The target is the anaerobic ribonucleoside-triphosphate reductase-activating protein from Bacillaceae, possibly one domain of it. Activating proteins of this family are radical enzymes that switch on the reductase by installing a radical on one of its glycines.

Target sequence: MMEIARVLSIYHDSVVDGEGLRTVIFFAGCPHYCKGCHNPRSWNIRNGREMDVQQIVKEAWNPLTDITLSGGDPFFQAEAAASVARQLKELGKNIWAYTGWTIEELRENKDPHQLELLKYVDVLVDGPFILAERDLTLSFRGSRNQRIIEMGNE

The site combines helical segments, around Gln54 to Lys58, Arg86 to Leu91 and Leu118 to Tyr120, with loops that carry Trp61, Val121, Asp122 and Met151 to Glu154. It offers nonpolar patches at Trp61 and Leu91, charges of both signs, and exposed backbone.

The binder is a nanobody, numbered sequentially along its chain.

Starting sequence: QVQLQESGGGLVQPGGSLRLSCAASGSLTSFVSMGWYRQDPGKGRELVALILSSGLTLYAGSVKGRFTISRDNAKNTVYLEMSSLKPEDTAVYYCNARNRLTPKRYEDFWGQGTQVTVSS

Predicted starting complex, target first:
């Protein structure tokens, strides 16, 4: 089955987008419009290039790294992001994901694709960037309201 | 219980070819991935190639372009076609099969290994 996503970039060997050495998939599209956003170009899904899911998995796979789903918001393209995450989990990767939703919002949205994506996420960094709560001393977060949530092995 | 049986190893000269096979038998008939790892004495197992149930193939950089992995689902068998073999490819090659227990937890099965030796 061929599924398609809009992707801004795939960046290898990051040490700032989650614990350990990681390959980061920057998905296009974000509905949050946070004031002071570090990448407002990511808001428009049309700024991403079209990639099928198998291409994304193949380009993101790196024997030395784990995976971070980031960009705009991967939960905005949840069907494709879940398929990418599932295949990377099958390849033994630890997965971090960044989202501007809170985990409570994701669970209450009742979007089956967002719920499916959550199943494959090991660590969720949730919550929107809030400029008034920006704190440059934080690891893996931009503002104090955001949380680093270990999702368990359910 | 799952059992993995490798075959096809042996001695070959540099530039030669070998075909490894691994047949899975036992209580599980479907795996999310199968593949090959190799190991030098005193070191950990190094990934060589993987094939997912979707058909997606992945290779270590050192073997890309020279090795081809394939899978016969009807026979529950994975193959590694090795060509342009180099002395650096000498290792014990282990078959791996991976089963999903939960969305985040997996179980690995391993074969006993087959020796591949590339020397003149």
């Amino acid at each position: 089955m061929m599924e398609i996503a809009r992707v801004l970039s795939i960046y290898h060997d990051s040490v700032v987008d989650g614990e350990g050495l990681r390959t980061v998939i920057f998905f296009a599209g974000c509905p949050h419009y946070c004031k002071g956003c570090h990448n407002p170009r990511s808001w428009n899904i049309r700024n991403g290039r079209e990639m099928d899911v198998q291409q994304i998995v193949k380009e993101a796979w790196n024997p030395l790294t784990d995976i971070t789903l980031s960009g705009g918001d991967p939960f905005f393209q949840a069907e494709a992001a879940a398929s990418v995450a599932r295949q990377l989990k099958e390849l033994g990767k630890n997965i971090w994901a960044y989202t501007g939703w809170t985990i409570e919002e994701l669970r209450e949205n009742k979007d089956p694709h967002q719920l499916e994506l959550l199943k494959y996420v090991d660590v969720l960094v949730d919550g929107p960037f809030i400029l008034a709560e920006r704190d440059l001393t934080l690891s893996f977060r931009g503002s104090r309201n955001q949380r680093i949530i270990e999702m368990g092995n359910e | 219980q799952v059992q993995l049986q490798e075959s096809g190893g042996g001695l070959v000269q540099p530039g030669g070819s070998l075909r490894l096979s691994c047949a899975a038998s036992g209580s599980l008939t479907s795996f999310v991935s199968m593949g090959w790892y190799r190991q030098d004495p005193g070191k950990g197992r190094e990934l060589v190639a993987l094939i997912l149930s979707s058909g997606l193939t992945l290779y270590a950089g050192s073997v890309k372009g020279r090795f081809t992995i394939s899978r016969d689902n009807a026979k529950n068998t994975v193959y590694l076609e090795m060509s342009s073999l180099k002395p650096e490819d000498t290792a014990v090659y282990y078959c791996n099969a991976r089963n999903r227990l939960t969305p985040k937890r997996y179980e690995d099965f391993w074969g006993q290994g087959t020796q591949v030796t590339v020397s003149s």

In the starting model, CDR2 leucines cover target Trp61, Leu91 and the Gln54 to Lys58 helix, while CDR3 spans target Glu90, Lys119 and the loops beyond. Every structure and every binding effect described here is computed; none has been measured in an experiment.

Each round starts from the incumbent, the best design so far.

## Round 1: R100Y

The mutation R100Y, in CDR3, is predicted to improve binding, and it becomes part of the incumbent. Arg100 forms a salt bridge with target Glu90. Tyr100 gives up that charge pairing but still packs against Glu90, and its side chain hydrogen-bonds to the backbone of target Lys89. Nearby, binder Phe31 gains contacts with target Arg86, Glu90 and Tyr120, while Val32 loses its contact with Glu90. The added aromatic surface may outweigh the lost salt bridge in this setting.

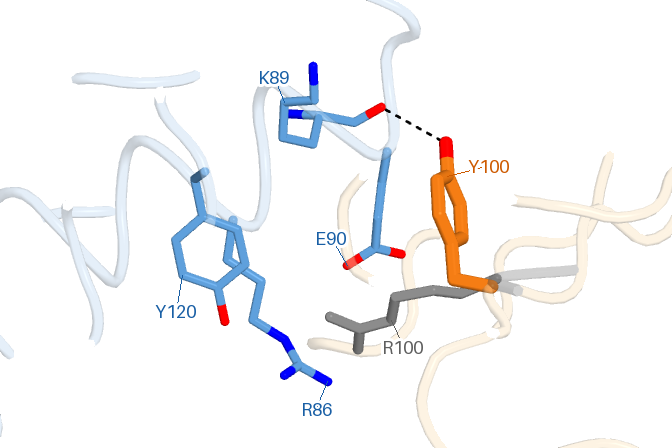
R100Y beside target residues Arg86, Lys89, Glu90 and Tyr120, with the old side chain in gray, the new one in orange and the target in blue. These views use one predicted model apiece and draw its polar contacts as dashes; the text goes by what most predictions agree on, which may be fewer bonds.

## Round 2: L58V, K104R, Y106F

L58V in CDR2, together with K104R and Y106F in CDR3, is predicted to be helpful, and all three mutations are carried forward. Lys104 hydrogen-bonds to the backbone of target Val121 and Gly152. Arg104 extends this to the backbone of Leu118, Lys119, Val121, Met151 and Gly152, and packs on Lys119 and Met151. Tyr106 has no steady contact in the incumbent, whereas Phe106 lies against Lys89 and Glu90. Val58 keeps the contact with Leu91 and adds Trp61. Arginine's greater capacity for hydrogen bonding plausibly contributes, but the three effects cannot be separated.

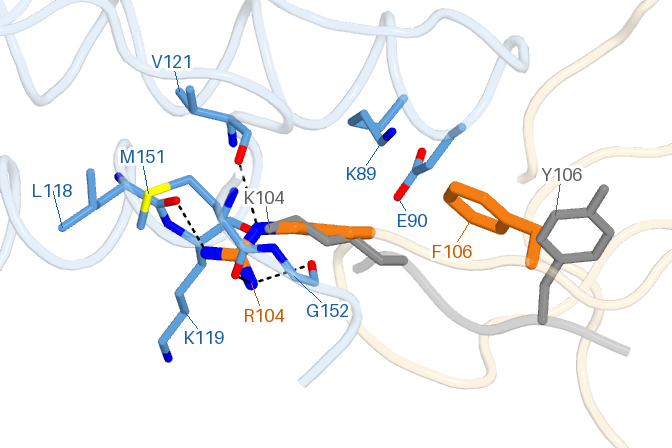
K104R and Y106F near target residues Lys89, Glu90, Leu118, Lys119, Val121, Met151 and Gly152.

## Round 3: Y59F, R98N, R105N

Y59F in CDR2, with R98N and R105N in CDR3, is predicted to be strongly harmful, so the incumbent stands. In that design Tyr59 only grazes target Trp61, Arg98 sits lightly near Glu90, Leu91 and Gly92, and Arg105 packs on Asn153. The model places the triple variant with no confidence, so its new contacts cannot be read. Two positive charges disappear at once, which may matter beside a target surface containing Glu90, though no single mutation can be blamed.

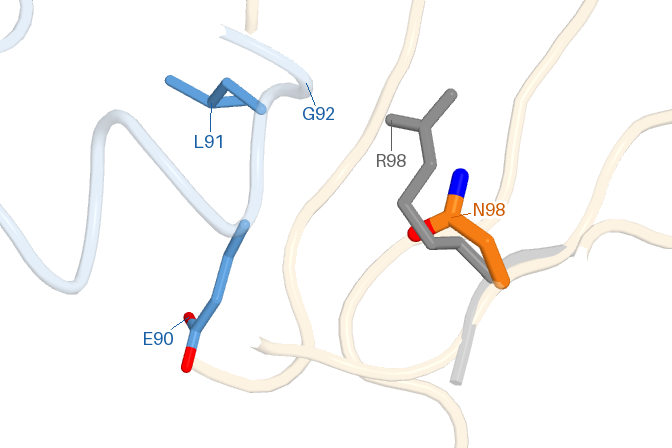
R98N laid onto the earlier design's pose, near target residues Glu90, Leu91 and Gly92.

## Round 4: S33A, L50I

S33A in CDR1 and L50I in CDR2 are together predicted to improve binding, and both enter the incumbent. The contacts do not explain why. Ser33 hydrogen-bonds to the backbone of target Glu90, and Ala33 merely sits close to that residue. Ile50 packs on Leu91 just as Leu50 does, one nonpolar side chain replacing another of equal size. Thr102 even loses its contacts with Asn153.

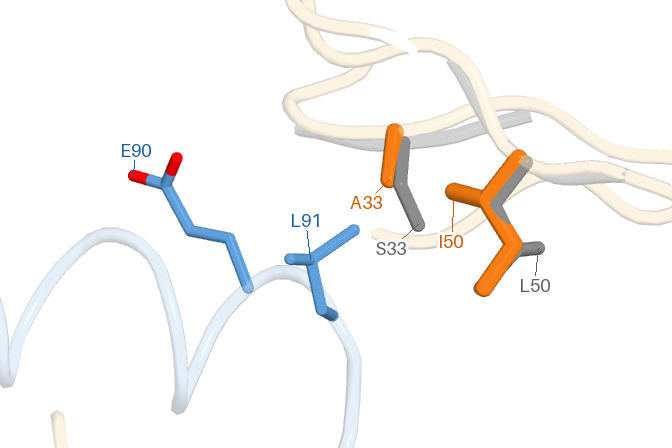
S33A and L50I beside target residues Glu90 and Leu91.

## Round 5: L56H, V58W

The CDR2 pair L56H and V58W is predicted to impair binding severely and is not kept. Leu56 packs on target Gln54, Val57 and Lys58, and Val58 on Trp61 and Leu91. With both replaced, the modelled complex is too uncertain to show what His56 and Trp58 touch. Tryptophan is much larger than valine and may not fit the space at position 58, but histidine's part remains unresolved.

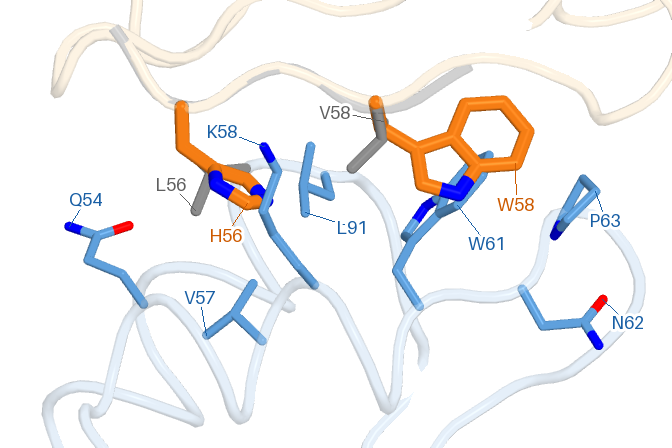
L56H and V58W laid onto the earlier design's pose, near target residues Gln54, Val57, Lys58, Trp61, Asn62, Pro63 and Leu91.

## Round 6: L56I, R104W

L56I in CDR2 combined with R104W in CDR3 is predicted to be very harmful, and the incumbent is unchanged. Leu56 still covers Gln54, Val57 and Lys58 there, while Arg104 hydrogen-bonds to the backbone of target Leu118, Lys119 and Val121 and packs on Lys119 and Met151. No reliable placement emerges for the variant. Since L56I is a mild nonpolar swap, the loss of arginine's charge and hydrogen bonding is the likelier cause, though this pair alone cannot prove it.

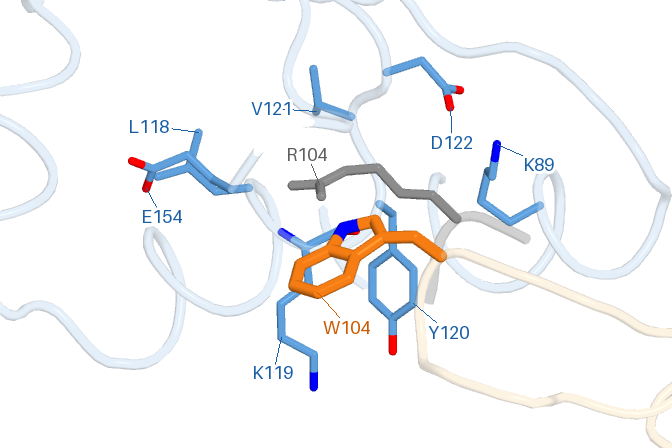
R104W laid onto the earlier design's pose, near target residues Lys89, Leu118, Lys119, Tyr120, Val121, Asp122 and Glu154.

## Round 7: R98D, P103V

R98D and P103V, both in CDR3, are predicted to impair binding by a large margin and are dropped. Arg98 hydrogen-bonds to the backbone of target Glu90, and Pro103 packs on Lys119 and Tyr120. The variant's pose is not trustworthy enough to give replacement contacts. Asp98 would bring a negative charge near the negative Glu90, a probable source of repulsion, but the contribution of P103V is unknown.

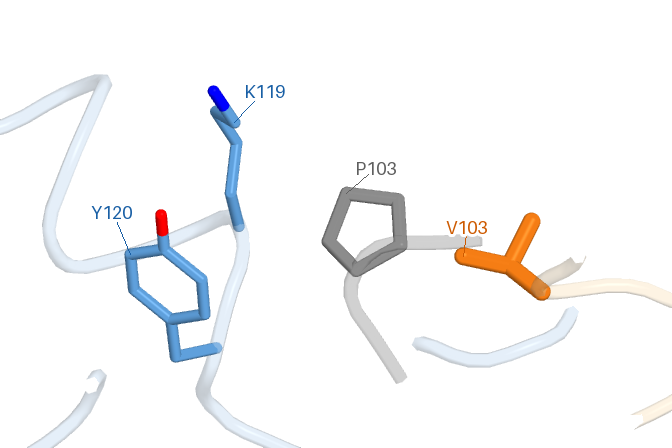
P103V laid onto the earlier design's pose, near target residues Lys119 and Tyr120.

## Round 8: V32A, R104Y

V32A in CDR1 with R104Y in CDR3 is predicted to be severely harmful, leaving the incumbent in place. Val32 packs on target Glu90, and alanine offers less surface there. Tyr104 can still form hydrogen bonds but lacks arginine's positive charge, which may be what this spot misses. The interface is again modelled without confidence, and the two mutations cannot be told apart.

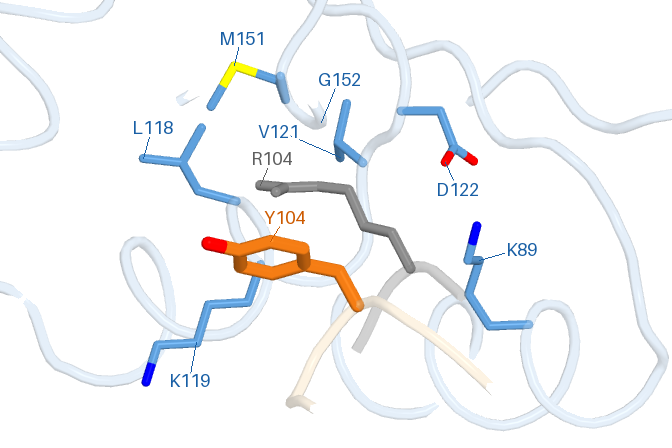
R104Y near target residues Lys89, Leu118, Lys119, Val121, Asp122, Met151 and Gly152.

## Round 9: R104M

R104M, a single mutation in CDR3, is predicted to be highly harmful and is rejected. Here the effect belongs to position 104 alone. Methionine is long and flexible, but it has neither the charge nor the hydrogen-bonding capacity with which Arg104 engages the backbone of target Leu118, Lys119 and Val121. Length without polarity therefore appears insufficient, although the uncertain pose hides the details.

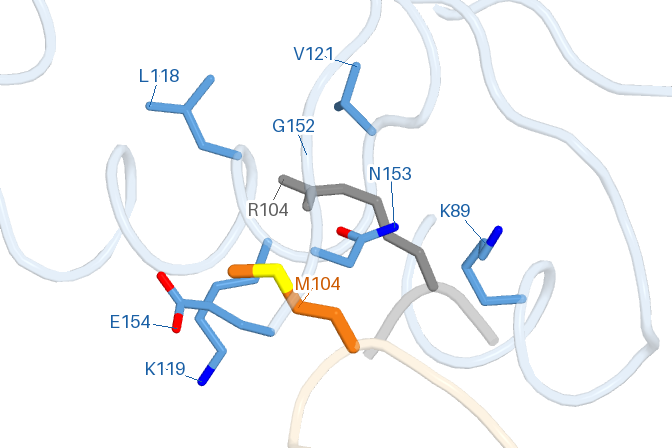
R104M near target residues Lys89, Leu118, Lys119, Val121, Gly152, Asn153 and Glu154.

## Round 10: L56T, T57Q, P103D

L56T and T57Q in CDR2, with P103D in CDR3, are predicted to be harmful, and none is carried forward. Thr56 exchanges Leu56's packing on Gln54, Val57 and Lys58 for hydrogen bonds to target Gln54 and Gln87. Gln57 stays as marginal to Lys58 as Thr57 is. Asp103 keeps its contact with Lys119 but not with Tyr120, and gains a backbone-to-backbone hydrogen bond with Glu154. The new polar contacts may not repay the lost nonpolar packing, though the blame cannot be divided.

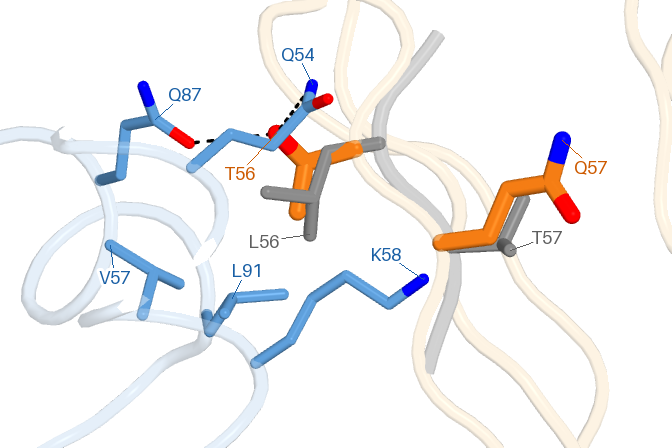
L56T and T57Q near target residues Gln54, Val57, Lys58, Gln87 and Leu91.

## Round 11: Y100R

Y100R, in CDR3, is predicted to be helpful and joins the incumbent, returning position 100 to its starting residue. Tyr100 packs on target Glu90 and hydrogen-bonds to the backbone of Arg86. Arg100 keeps the packing and adds a salt bridge with Glu90. Arg104 also gains contacts with Lys89, Tyr120 and Asp122, while losing its hydrogen bond to the backbone of Leu118. Opposite charges suit each other here, yet the reverse mutation was also predicted to help in round 1, so the preference seems to depend on the surrounding residues.

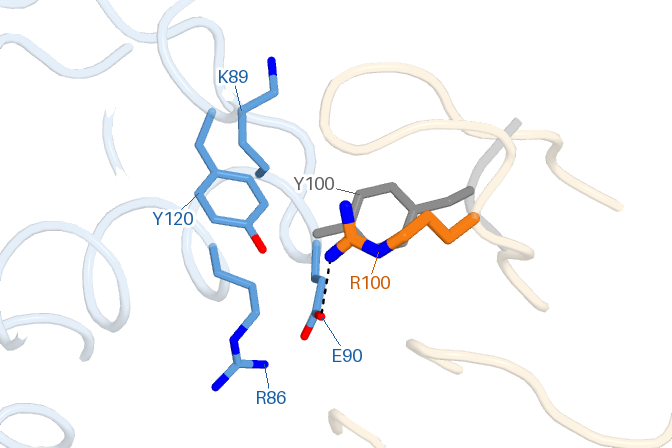
Y100R beside target residues Arg86, Lys89, Glu90 and Tyr120.

## Round 12: T102P, F106N

The CDR3 pair T102P and F106N is predicted to impair binding greatly, so the incumbent remains. Thr102 hydrogen-bonds to the backbone of target Glu154 and packs on it; Pro102 has no steady contact. Phe106 packs on Lys89 and Glu90, whereas Asn106 only hydrogen-bonds to the backbone of Lys89. Arg100 also loses its salt bridge with Glu90. Asparagine's smaller, polar side chain probably covers this surface less well, but T102P may contribute equally.

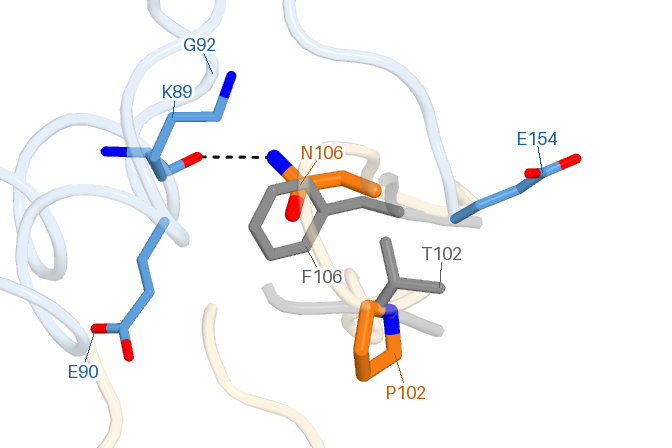
T102P and F106N near target residues Lys89, Glu90, Gly92 and Glu154.

## Round 13: V58G

V58G, alone in CDR2, is predicted to be harmful and is set aside. Val58 packs on target Trp61 and Leu91; Gly58 barely reaches Trp61. Leu56 also loses contact with Gln54 and Lys58, and a new hydrogen bond from the backbone of Tyr59 to Trp61 does not compensate. Having no side chain, glycine likely leaves the nonpolar patch uncovered.

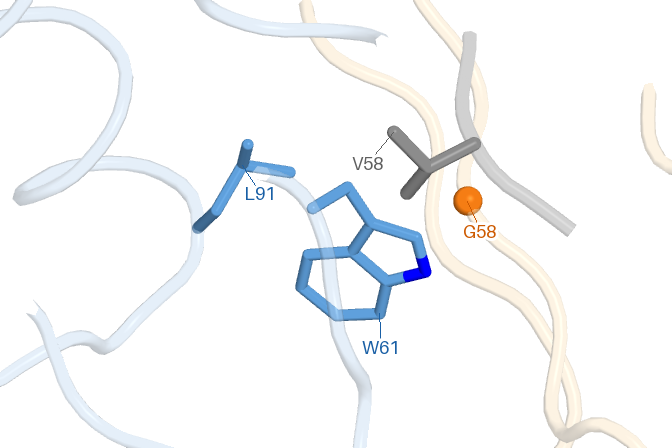
V58G beside target residues Trp61 and Leu91.

## Round 14: L52A, V58L, P103K

L52A and V58L in CDR2, with P103K in CDR3, are predicted to be strongly harmful, and the incumbent holds. The binder settles in a different pose. Leu52 packs on target Gln87, Glu90 and Leu91, but Ala52 reaches only Glu90, probably because it is smaller. Leu58 contacts Val57, Lys58 and Trp61 but no longer Leu91. Lys103 trades packing on Lys119 and Tyr120 for a hydrogen bond to the backbone of Met151. Which change shifts the pose is unclear.

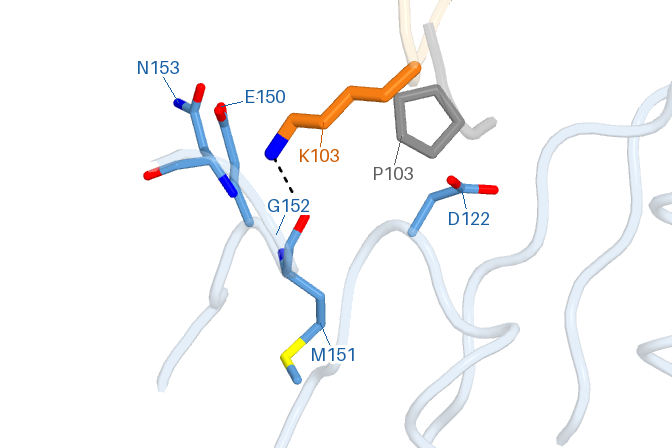
P103K with the old binder laid onto the new pose, near target residues Asp122, Glu150, Met151, Gly152 and Asn153.

## Round 15: R98K, P103F

R98K and P103F, both in CDR3, are predicted to impair binding and are not adopted. Phe103 packs on target Lys119 and Tyr120 as Pro103 does. Lys98 keeps the positive charge of Arg98 but loses the hydrogen bond to the backbone of Glu90, which may account for part of the decline. The pairing leaves P103F's own effect open.

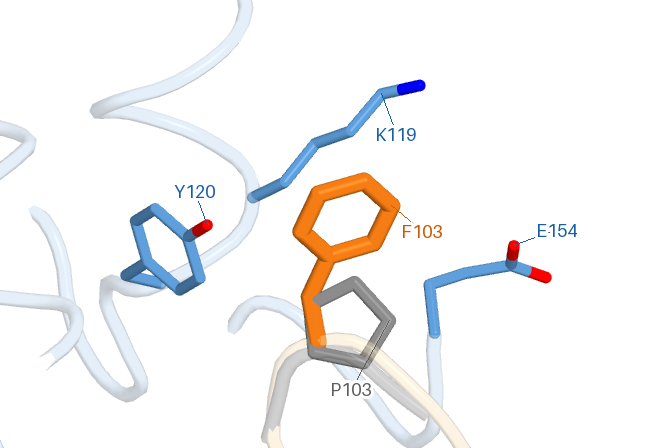
P103F near target residues Lys119, Tyr120 and Glu154.

## The final design

The best design overall is the incumbent established in round 11. It differs from the start by S33A, L50I, L58V, K104R and Y106F, and is predicted to bind far better, with a confidently modelled interface.

Final sequence: QVQLQESGGGLVQPGGSLRLSCAASGSLTSFVAMGWYRQDPGKGRELVAIILSSGLTVYAGSVKGRFTISRDNAKNTVYLEMSSLKPEDTAVYYCNARNRLTPRRFEDFWGQGTQVTVSS

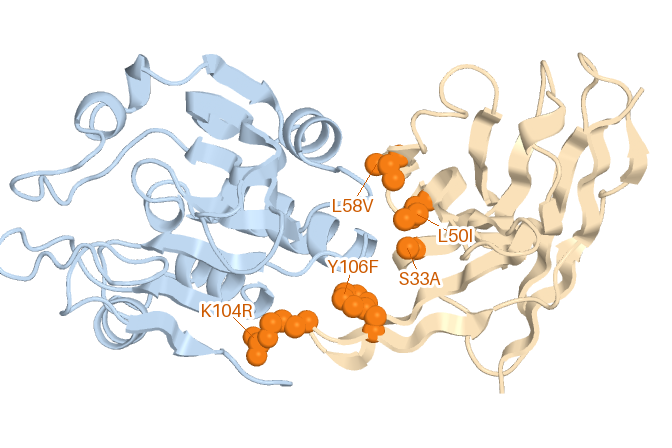
The whole final complex, with the target in pale blue, the binder in pale orange and the side chains that differ from the start as orange spheres.

## What this target wants from a binder

The predictions favor arginine at position 104, where it meets the backbone of target Lys119, Met151 and Gly152. Methionine fails there on its own, and tryptophan and tyrosine fail in combinations, so uncharged replacements are best avoided. At position 58 they favor valine against Trp61 and Leu91: glycine alone is harmful, while leucine and tryptophan fare badly only in company.

Leu56 and Leu52 appear to supply useful nonpolar cover, and Ile50 and Ala33 are favored as a pair, but none of these is isolated. Near target Glu90, arginine suits positions 98 and 100. An acid at 98 looks risky, and even lysine there accompanies a loss; at 100, tyrosine is a workable alternative in some settings. Phe106 offers aromatic packing on Lys89 and Glu90 that asparagine does not reproduce. Pro103 is the safest choice beside Lys119 and Tyr120, since each combination replacing it is predicted to be harmful, though never tried alone. Thr102 and Arg105 are also worth keeping, with the same reservation.